User: The target is a bacterial Rieske domain-containing protein: MSDVERKIKKIKVAHVEDVQENQAIGIEVEGISFLIVKKDGKIYVFEDRCSHQEMPISENYDLEGGKLICMWHGAEFELETGKNLSMPAPAPIKKFETEINNGEIFVIIE
The starting binder is an antibody Fv: VH: EVQLVESGGGLVQPGGSLRLSCAASGFTSSIPFMSWVRQAPGKGLEWVATILLSSGRTYYLDSVKGRFTISRDSSKNTLYLQMNSLRAEDTAVYYCAPADLGAFDYWGQGTLVTVSS VL: DIQMTQSPSSLSASVGDRVTITCKASQNIYKVLAWYQQKPGKAPKTLIYLASTLQTGVPSRFSGSGSGTDFTLTISSLQPEDFATYFCLQAHRRTYTFGQGTKVEIK

Folding the sequences together gives this model.
């Protein structure tokens, strides 16, 4: 890889089989807490930190329609983007771009 | 100061209906969840229903789905439980309990529902 | 469905005794567990939330520990006002499940 390409870091966070359909899991890799969601066969990866009071979403959540719901205080986020949809969430949750290679989930860090 | 006052309990025949109310006051910040929890005489605690106050999402104990409806009137700061098709096993004291951080922090004194012929 | 198995169902103890009560979850609930005290004819009172955080106004003789599936409530020195029934509650995700309760009686 060239030096320019090495500014883009990929981190393996899980295998697709580690996450069941309609499930989210939390995993810490290289000091970053990741939330991995499988819904309708798609994988989404966010920072595992609700934008309201920073509680770990993986520990208390619901998935409904196209929404991720932090069940600590009921903050709702759009699953496709991490955009906050309602109070009390003051901001989006950070979404990571992902790449799946041979069943392994990688997140792209810039 | 937080106050929760349940009302609307009473004696009803099987198949009947009741609507419980919970008047809530004294909260200085928004409460994320309001719940109903019941306790049959001499028995343990059983969660019945929860409403997420920001969106109106509802969650129910399986045995009451389709029979009970939790709702709220935000203009009156009042929580309701509409109970239809009541059965003898629904006999209990019903508590209104807000939830935060995975716990019911405040409890009312409860209202008794008795379902018998 | 998350089941909560609470042990023992009852116990007898004397004032000053150390009392422990356990709850076991059928699956990982992280630390999303609360403990309640209830006296006859009264509403429950919150003792502990998030497994180990003491509720405001609750005496320090009460403590909670555990995570995952195994949780413990401890009363370090039982007082006369502590004779009551105790319940655990799991609140992981969108459902809530109480343990069946532990009655603590004077002996």
């Amino acid at each position: 890889m060239s030096d320019v390409e090495r500014k883009i870091k990929k981190i393996k966070v899980a295998h697709v089989e580690d996450v069941q359909e309609n499930q989210a899991i939390g995993i810490e890799v290289e000091g970053i807490s990741f939330l991995i969601v499988k819904k309708d066969g798609k994988i989404y990866v966010f920072e595992d930190r609700c934008s309201h009071q920073e509680m770990p979403i993986s520990e208390n959540y619901d998935l409904e329609g196209g929404k991720l719901i932090c069940m600590w205080h009921g903050a709702e986020f759009e699953l496709e983007t991490g955009k906050n949809l309602s109070m009390p969430a003051p901001a989006p949750i950070k979404k990571f771009e992902t790449e799946i290679n041979n069943g392994e989930i990688f997140v792209i860090i810039e | 100061e937080v106050q929760l006052v349940e009302s609307g309990g009473g004696l009803v025949q099987p198949g009947g209906s009741l609507r419980l109310s919970c008047a809530a006051s004294g909260f200085t910040s928004s409460i994320p969840f309001m719940s109903w929890v019941r306790q049959a005489p001499g028995k343990g605690l059983e969660w019945v229903a929860t409403i997420l106050l920001s969106s109106g999402r509802t969650y129910y104990l399986d045995s009451v789905k389709g029979r009970f409806t939790i709702s709220r009137d935000s203009s009156k700061n009042t929580l309701y439980l509409q109970m239809n098709s009541l059965r003898a096993e629904d006999t209990a004291v019903y508590y209104c309990a807000p939830a935060d951080l995975g716990a019911f922090d405040y409890w009312g004194q409860g209202t008794l529902v008795t379902v018998s012929s | 469905d998350i089941q909560m198995t609470q042990s023992p169902s009852s116990l007898s103890a004397s004032v000053g005794d150390r009392v422990t009560i356990t709850c076991k979850a059928s699956q990982n609930i992280y630390k999303v567990l609360a403990w309640y005290q209830q006296k006859p004819g009264k509403a429950p009172k919150t003792l502990i939330y998030l497994a180990s955080t003491l509720q405001t106004g609750v005496p320090s003789r009460f403590s909670g520990s555990g995570s995952g599936t195994d949780f413990t409530l401890t009363i370090s020195s039982l007082q006369p006002e502590d004779f009551a029934t105790y319940f655990c509650l799991q609140a992981h995700r969108r459902t809530y499940t109480f343990g069946q309760g532990t009655k603590v009686e004077i002996k």
Where do they meet?

Model: The heavy chain (HC) covers target M71 through G74 and reaches D62, I69 and E76. The light chain (LC) meets target E59 through D62, plus W72. Binder residues carry HC or LC, unprefixed residues are the target's, and numbering is sequential along each chain. Nothing here is measured: all structures and binding effects are model predictions.

User: Each trial mutates the baseline, the best design so far. What does LC H92L/R93G do in CDR-L3?

Model: LC H92 touches E59 and hydrogen-bonds to its backbone, while LC R93 lies against Y61 and bonds to N60 through its own backbone. The variant ranks worse. Leucine keeps the E59 contact without the bond, and glycine keeps the N60 bond but leaves Y61. Either loss could be responsible.

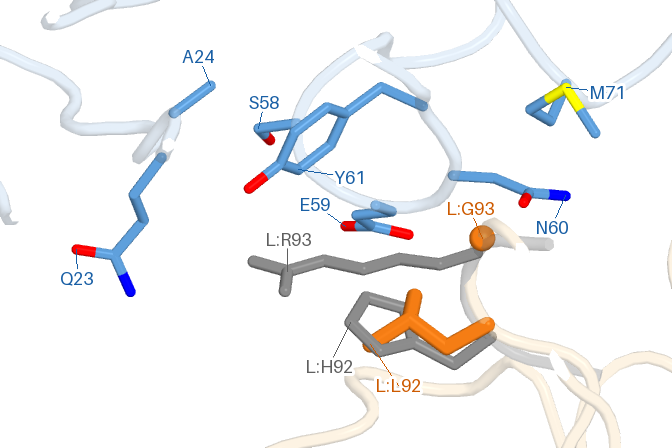
LC H92L/R93G near E59, N60 and Y61, with old side chains gray, new ones orange and target residues blue. In every panel, a dashed line is a polar contact in that particular model; the description keeps to bonds found in a majority of the models.

User: And HC R57Y, in CDR-H2?

Model: The arginine touches I69 and forms a salt bridge with E76, but sits near the positive K67. Predicted affinity increases, making this the baseline. Tyrosine lies against E64, K67 and I69, and HC S54 gains a hydrogen bond to E76. In this setting, these changes may outweigh the lost salt bridge.

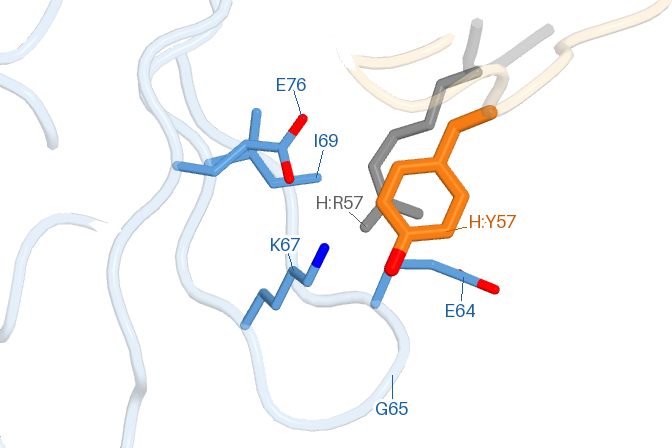
HC R57Y with E64, K67, I69 and E76.

User: What about LC A91D/R94Y?

Model: LC A91 only grazes N60. LC R94 forms salt bridges with D62 and E64 and bonds to the L63 backbone. The pair is far inferior by the score. The model cannot place this binder reliably, so its contacts are unknown. Removing a positive charge and adding a negative one plausibly clashes with this acidic surface.

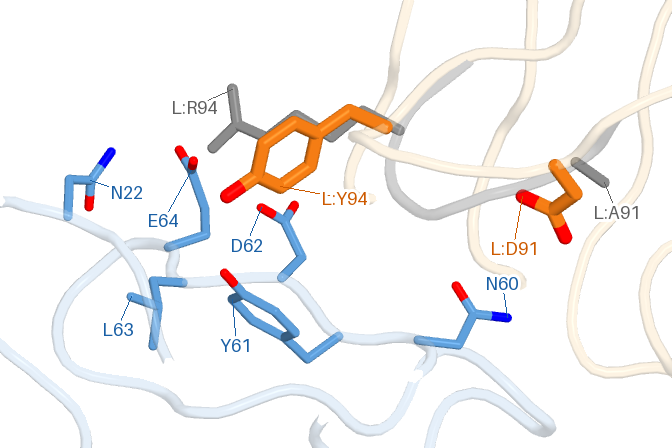
LC A91D/R94Y, laid onto the earlier design's pose, near N60, D62, L63 and E64.

User: How does HC S54Y fare?

Model: This CDR-H2 serine hydrogen-bonds to E76. The variant ranks about the same and is not kept. Tyrosine reaches M87 and P88, but the E76 bond goes and HC L52 leaves G74, so gains and losses may cancel.

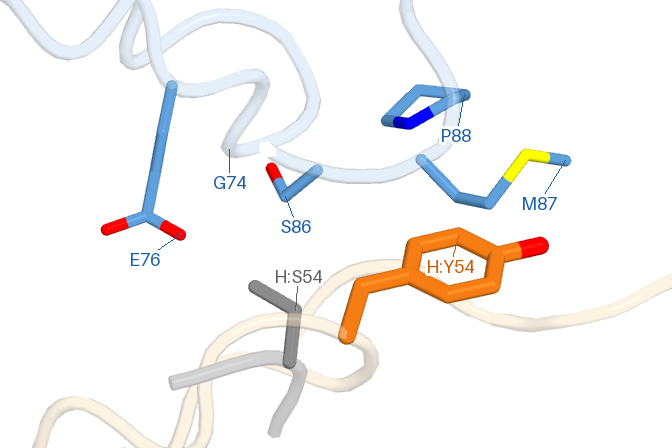
HC S54Y with G74, E76, M87 and P88.

User: What happens with HC Y59R and LC R93S together?

Model: HC Y59 bonds to D62 and rests against M71. LC R93 now has a salt bridge to D62, alongside its N60 and Y61 contacts. The modelled interface deteriorates. The new arginine pairs with D62 and E64 but leaves M71; serine holds Y61 but loses N60 and D62. Added salt bridges apparently cannot cover the losses, though neither mutation is isolated.

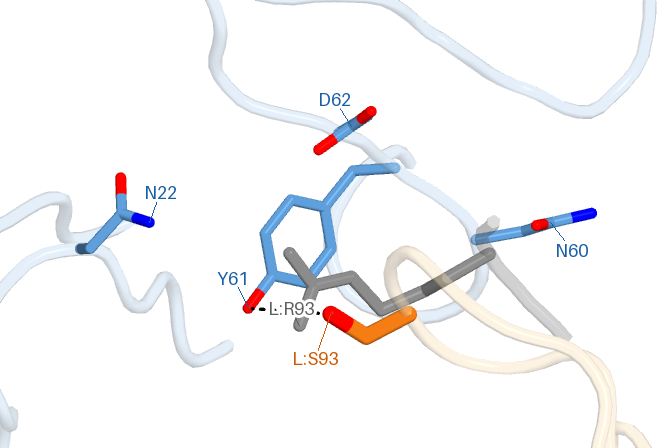
LC R93S beside N60, Y61 and D62.

User: And HC F33P, in CDR-H1?

Model: The phenylalanine spans M71, H73 and G74. Predicted affinity decreases sharply. Proline retains only H73, and neighbouring HC P32 loses its own contact there. The aromatic ring probably supplies important packing, and proline may also distort the loop.

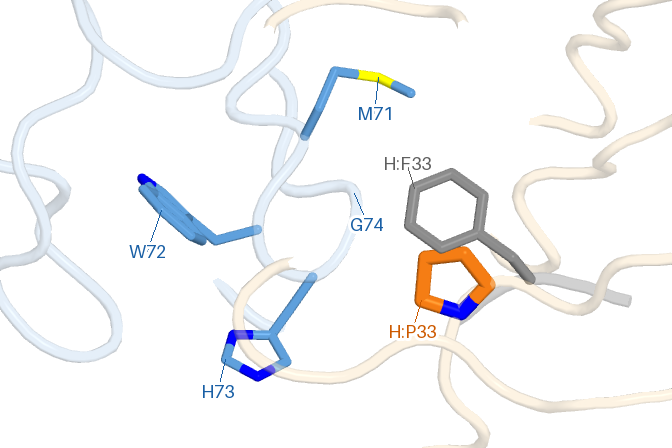
HC F33P with M71, W72, H73 and G74.

User: What does LC Y30Q do?

Model: This CDR-L1 tyrosine leans against E59. The mutation ranks worse. Glutamine still touches E59, so the contacts do not explain the drop; perhaps a broad, rigid ring covers that spot better.

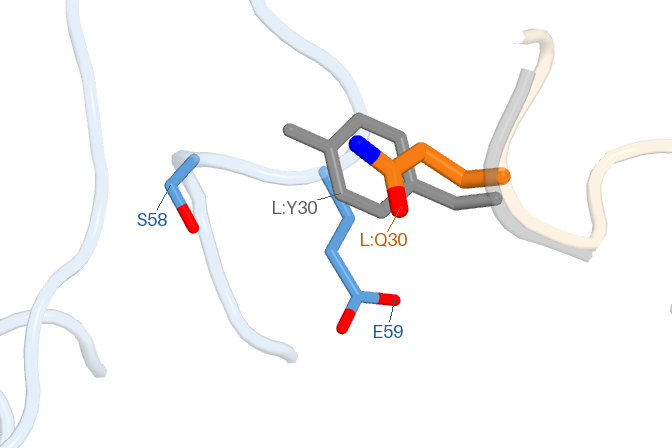
LC Y30Q beside S58 and E59.

User: How about LC Y30D/R93H?

Model: LC Y30 touches E59, and LC R93 engages N60, Y61 and D62. The result is inferior by the score. Aspartate puts a negative charge beside E59. Histidine touches E59 and keeps N60 and Y61, but loses the D62 salt bridge, while LC R94 loses its L63 bond. Both mutations plausibly weaken the charge match.

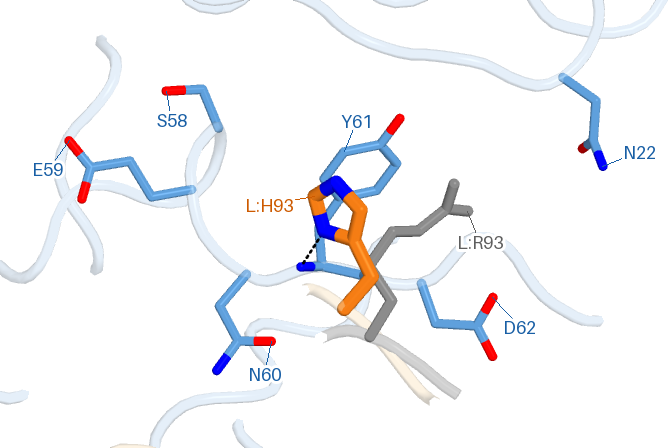
LC R93H with E59, N60, Y61 and D62.

User: And LC R94S?

Model: The arginine pairs with D62 and E64 and bonds to the L63 backbone. Predicted affinity decreases. Serine merely brushes D62 and M71. As the only mutation here, it suggests that arginine's reach and charge matter at this acidic strand.

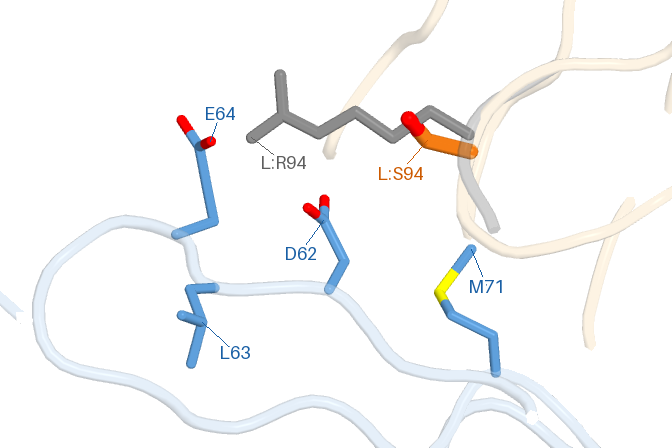
LC R94S with D62, L63, E64 and M71.

User: What comes of HC D100F with LC A91Y?

Model: HC D100, in CDR-H3, hydrogen-bonds to H73, and LC A91 hardly reaches N60. The modelled interface deteriorates. Phenylalanine only skims W72, and tyrosine gets no real hold on N60. The pair seems to give up a bond for bulk that finds no partner.

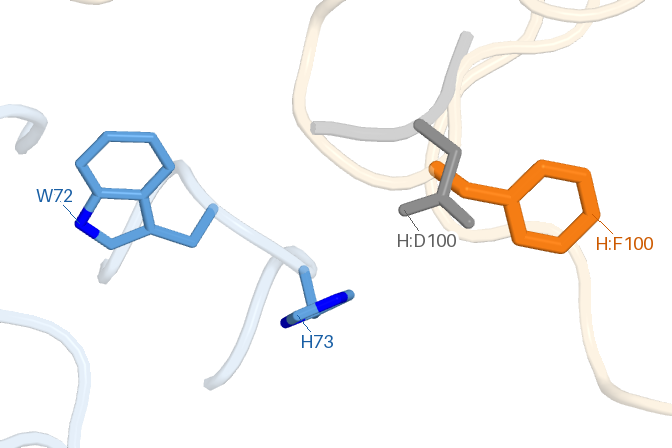
HC D100F near W72 and H73.

User: What about HC L101N with LC V32L?

Model: HC L101, in CDR-H3, rests against H73, and LC V32, in CDR-L1, against W72. The pair is superior by the score and becomes the baseline. Asparagine hydrogen-bonds to H73 as HC D100 lets go, and the longer leucine touches both N60 and W72. Fuller packing or the new bond could explain the gain.

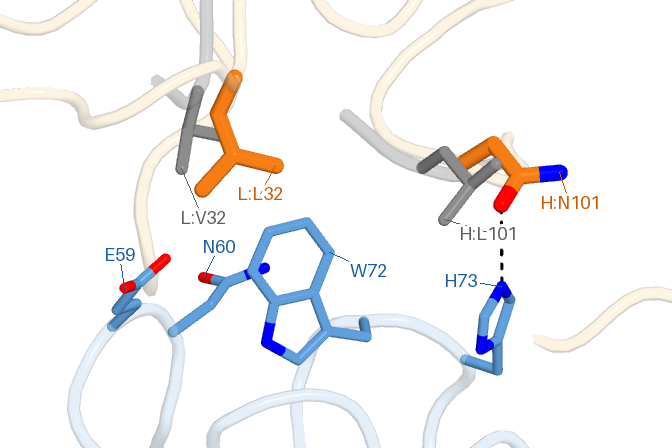
HC L101N and LC V32L with N60, W72 and H73.

User: How does HC S54Y with LC R93G fare?

Model: HC S54 bonds to E76, and LC R93 holds N60 and Y61. This ranks far worse. The binder shifts: tyrosine lands on target A91 and P92, glycine sits loosely near S86 and M87, and HC N101 loses its H73 bond. Glycine may remove an anchor and loosen CDR-L3, but both mutations could contribute.

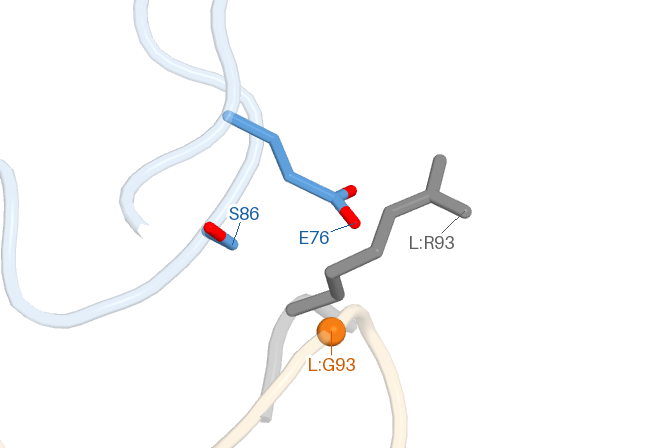
LC R93G, with the old binder laid onto the new pose, and target E76 and S86.

User: And HC S54Y alone on this baseline?

Model: The serine's partner is still E76. Predicted affinity is essentially unchanged, and the baseline stays. Tyrosine again trades that bond for M87 and P88. This points to LC R93G, alone or in combination, as the source of the previous drop.

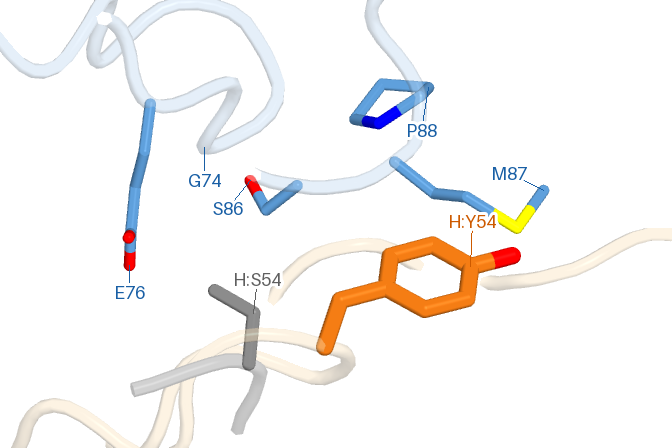
HC S54Y near E76, M87 and P88.

User: What does HC L52R/Y57K do in CDR-H2?

Model: HC L52 touches I69, G74 and E76, while HC Y57 lies against E64 and I69 and bonds to the E64 backbone. The pair is level by the score and is not kept. Arginine adds salt bridges to E64 and E76 while holding I69 and G74, but lysine keeps only an E64 contact. One change may offset the other.

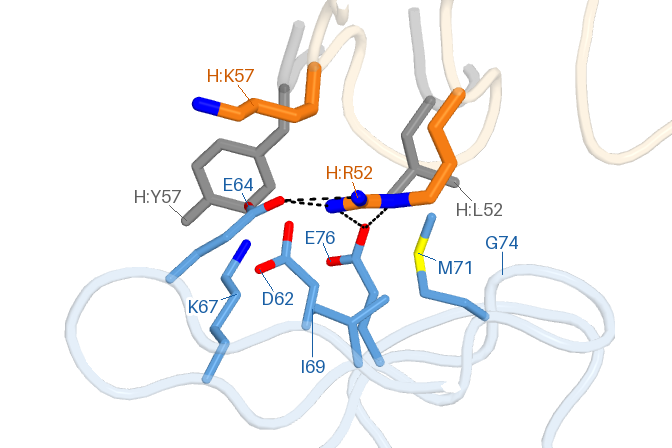
HC L52R/Y57K with E64, I69, G74 and E76.

User: And HC S55A with LC L32S?

Model: HC S55 hydrogen-bonds to E76, and LC L32 sits against N60 and W72. The modelled interface deteriorates greatly. Alanine cannot make that bond, serine scarcely reaches the leucine's partners, and LC K31 also leaves W72. Each chain loses a hold, which probably explains the drop, though their shares are unknown.

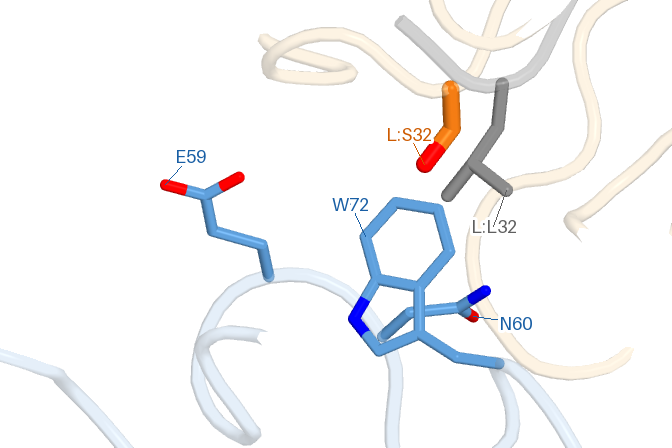
LC L32S with E59, N60 and W72.

User: What about HC S54Y/Y57R?

Model: HC S54 bonds to E76, and HC Y57 contacts E64 and I69, with a bond to the E64 backbone. The modelled interface improves, giving a new baseline. Tyrosine covers M87 and P88, while arginine touches E64 and I69 and restores the E76 salt bridge, despite nearby K67. HC S54Y alone is neutral, and arginine earlier ranks below tyrosine, so context seems to matter: arginine may take over E76 once the serine is gone.

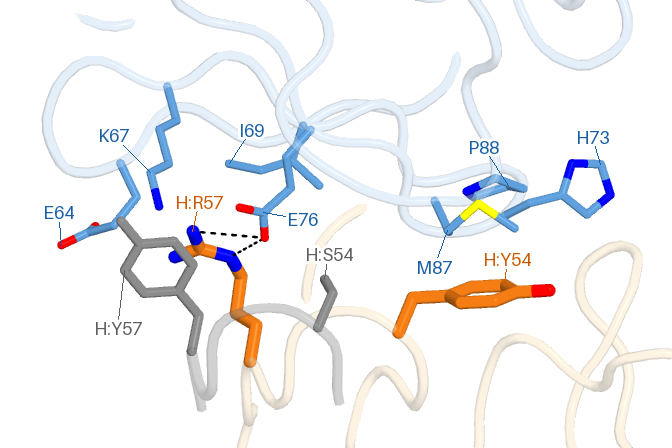
HC S54Y/Y57R with E64, K67, I69, E76, M87 and P88.

User: Which design is best overall?

Model: That last baseline: VH: EVQLVESGGGLVQPGGSLRLSCAASGFTSSIPFMSWVRQAPGKGLEWVATILLYSGRTYYLDSVKGRFTISRDSSKNTLYLQMNSLRAEDTAVYYCAPADNGAFDYWGQGTLVTVSS VL: DIQMTQSPSSLSASVGDRVTITCKASQNIYKLLAWYQQKPGKAPKTLIYLASTLQTGVPSRFSGSGSGTDFTLTISSLQPEDFATYFCLQAHRRTYTFGQGTKVEIK

It carries HC S54Y/L101N and LC V32L, with HC R57 back as it began. It ranks far better than the start, and its predicted interface is confident.

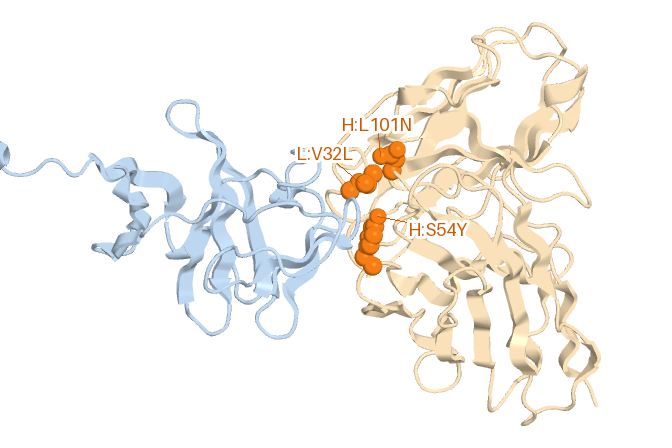
The whole final complex, target pale blue and binder pale orange, with side chains that differ from the start as orange spheres.

User: So what does this target want from a binder?

Model: The predictions favor packing around M71 through G74, flanked by positive charges and hydrogen-bond donors facing the acidic residues. For packing, that means an aromatic ring at HC 33 and leucine at LC 32, against W72 and N60. The leucine's benefit is seen only together with HC N101, whose H73 bond is absent from the final model.

Along E59 through E64, they favor arginines at LC 93 and LC 94, tyrosines at LC 30 and HC 59, and a backbone-bonding histidine at LC 92. Only LC R94 and LC Y30 among these are tested singly. Around E76, they favor a small donor at HC 55 and arginine at HC 57, paired with a tyrosine at HC 54 that reaches M87 and P88.

They disfavor designs with new acidic residues near E59 through D62, proline at HC 33, shortened side chains at LC 32, LC 93 or LC 94, or bulky rings at both HC 100 and LC 91. Extra salt bridges bring no predicted gain in the trials where they come at the cost of existing packing.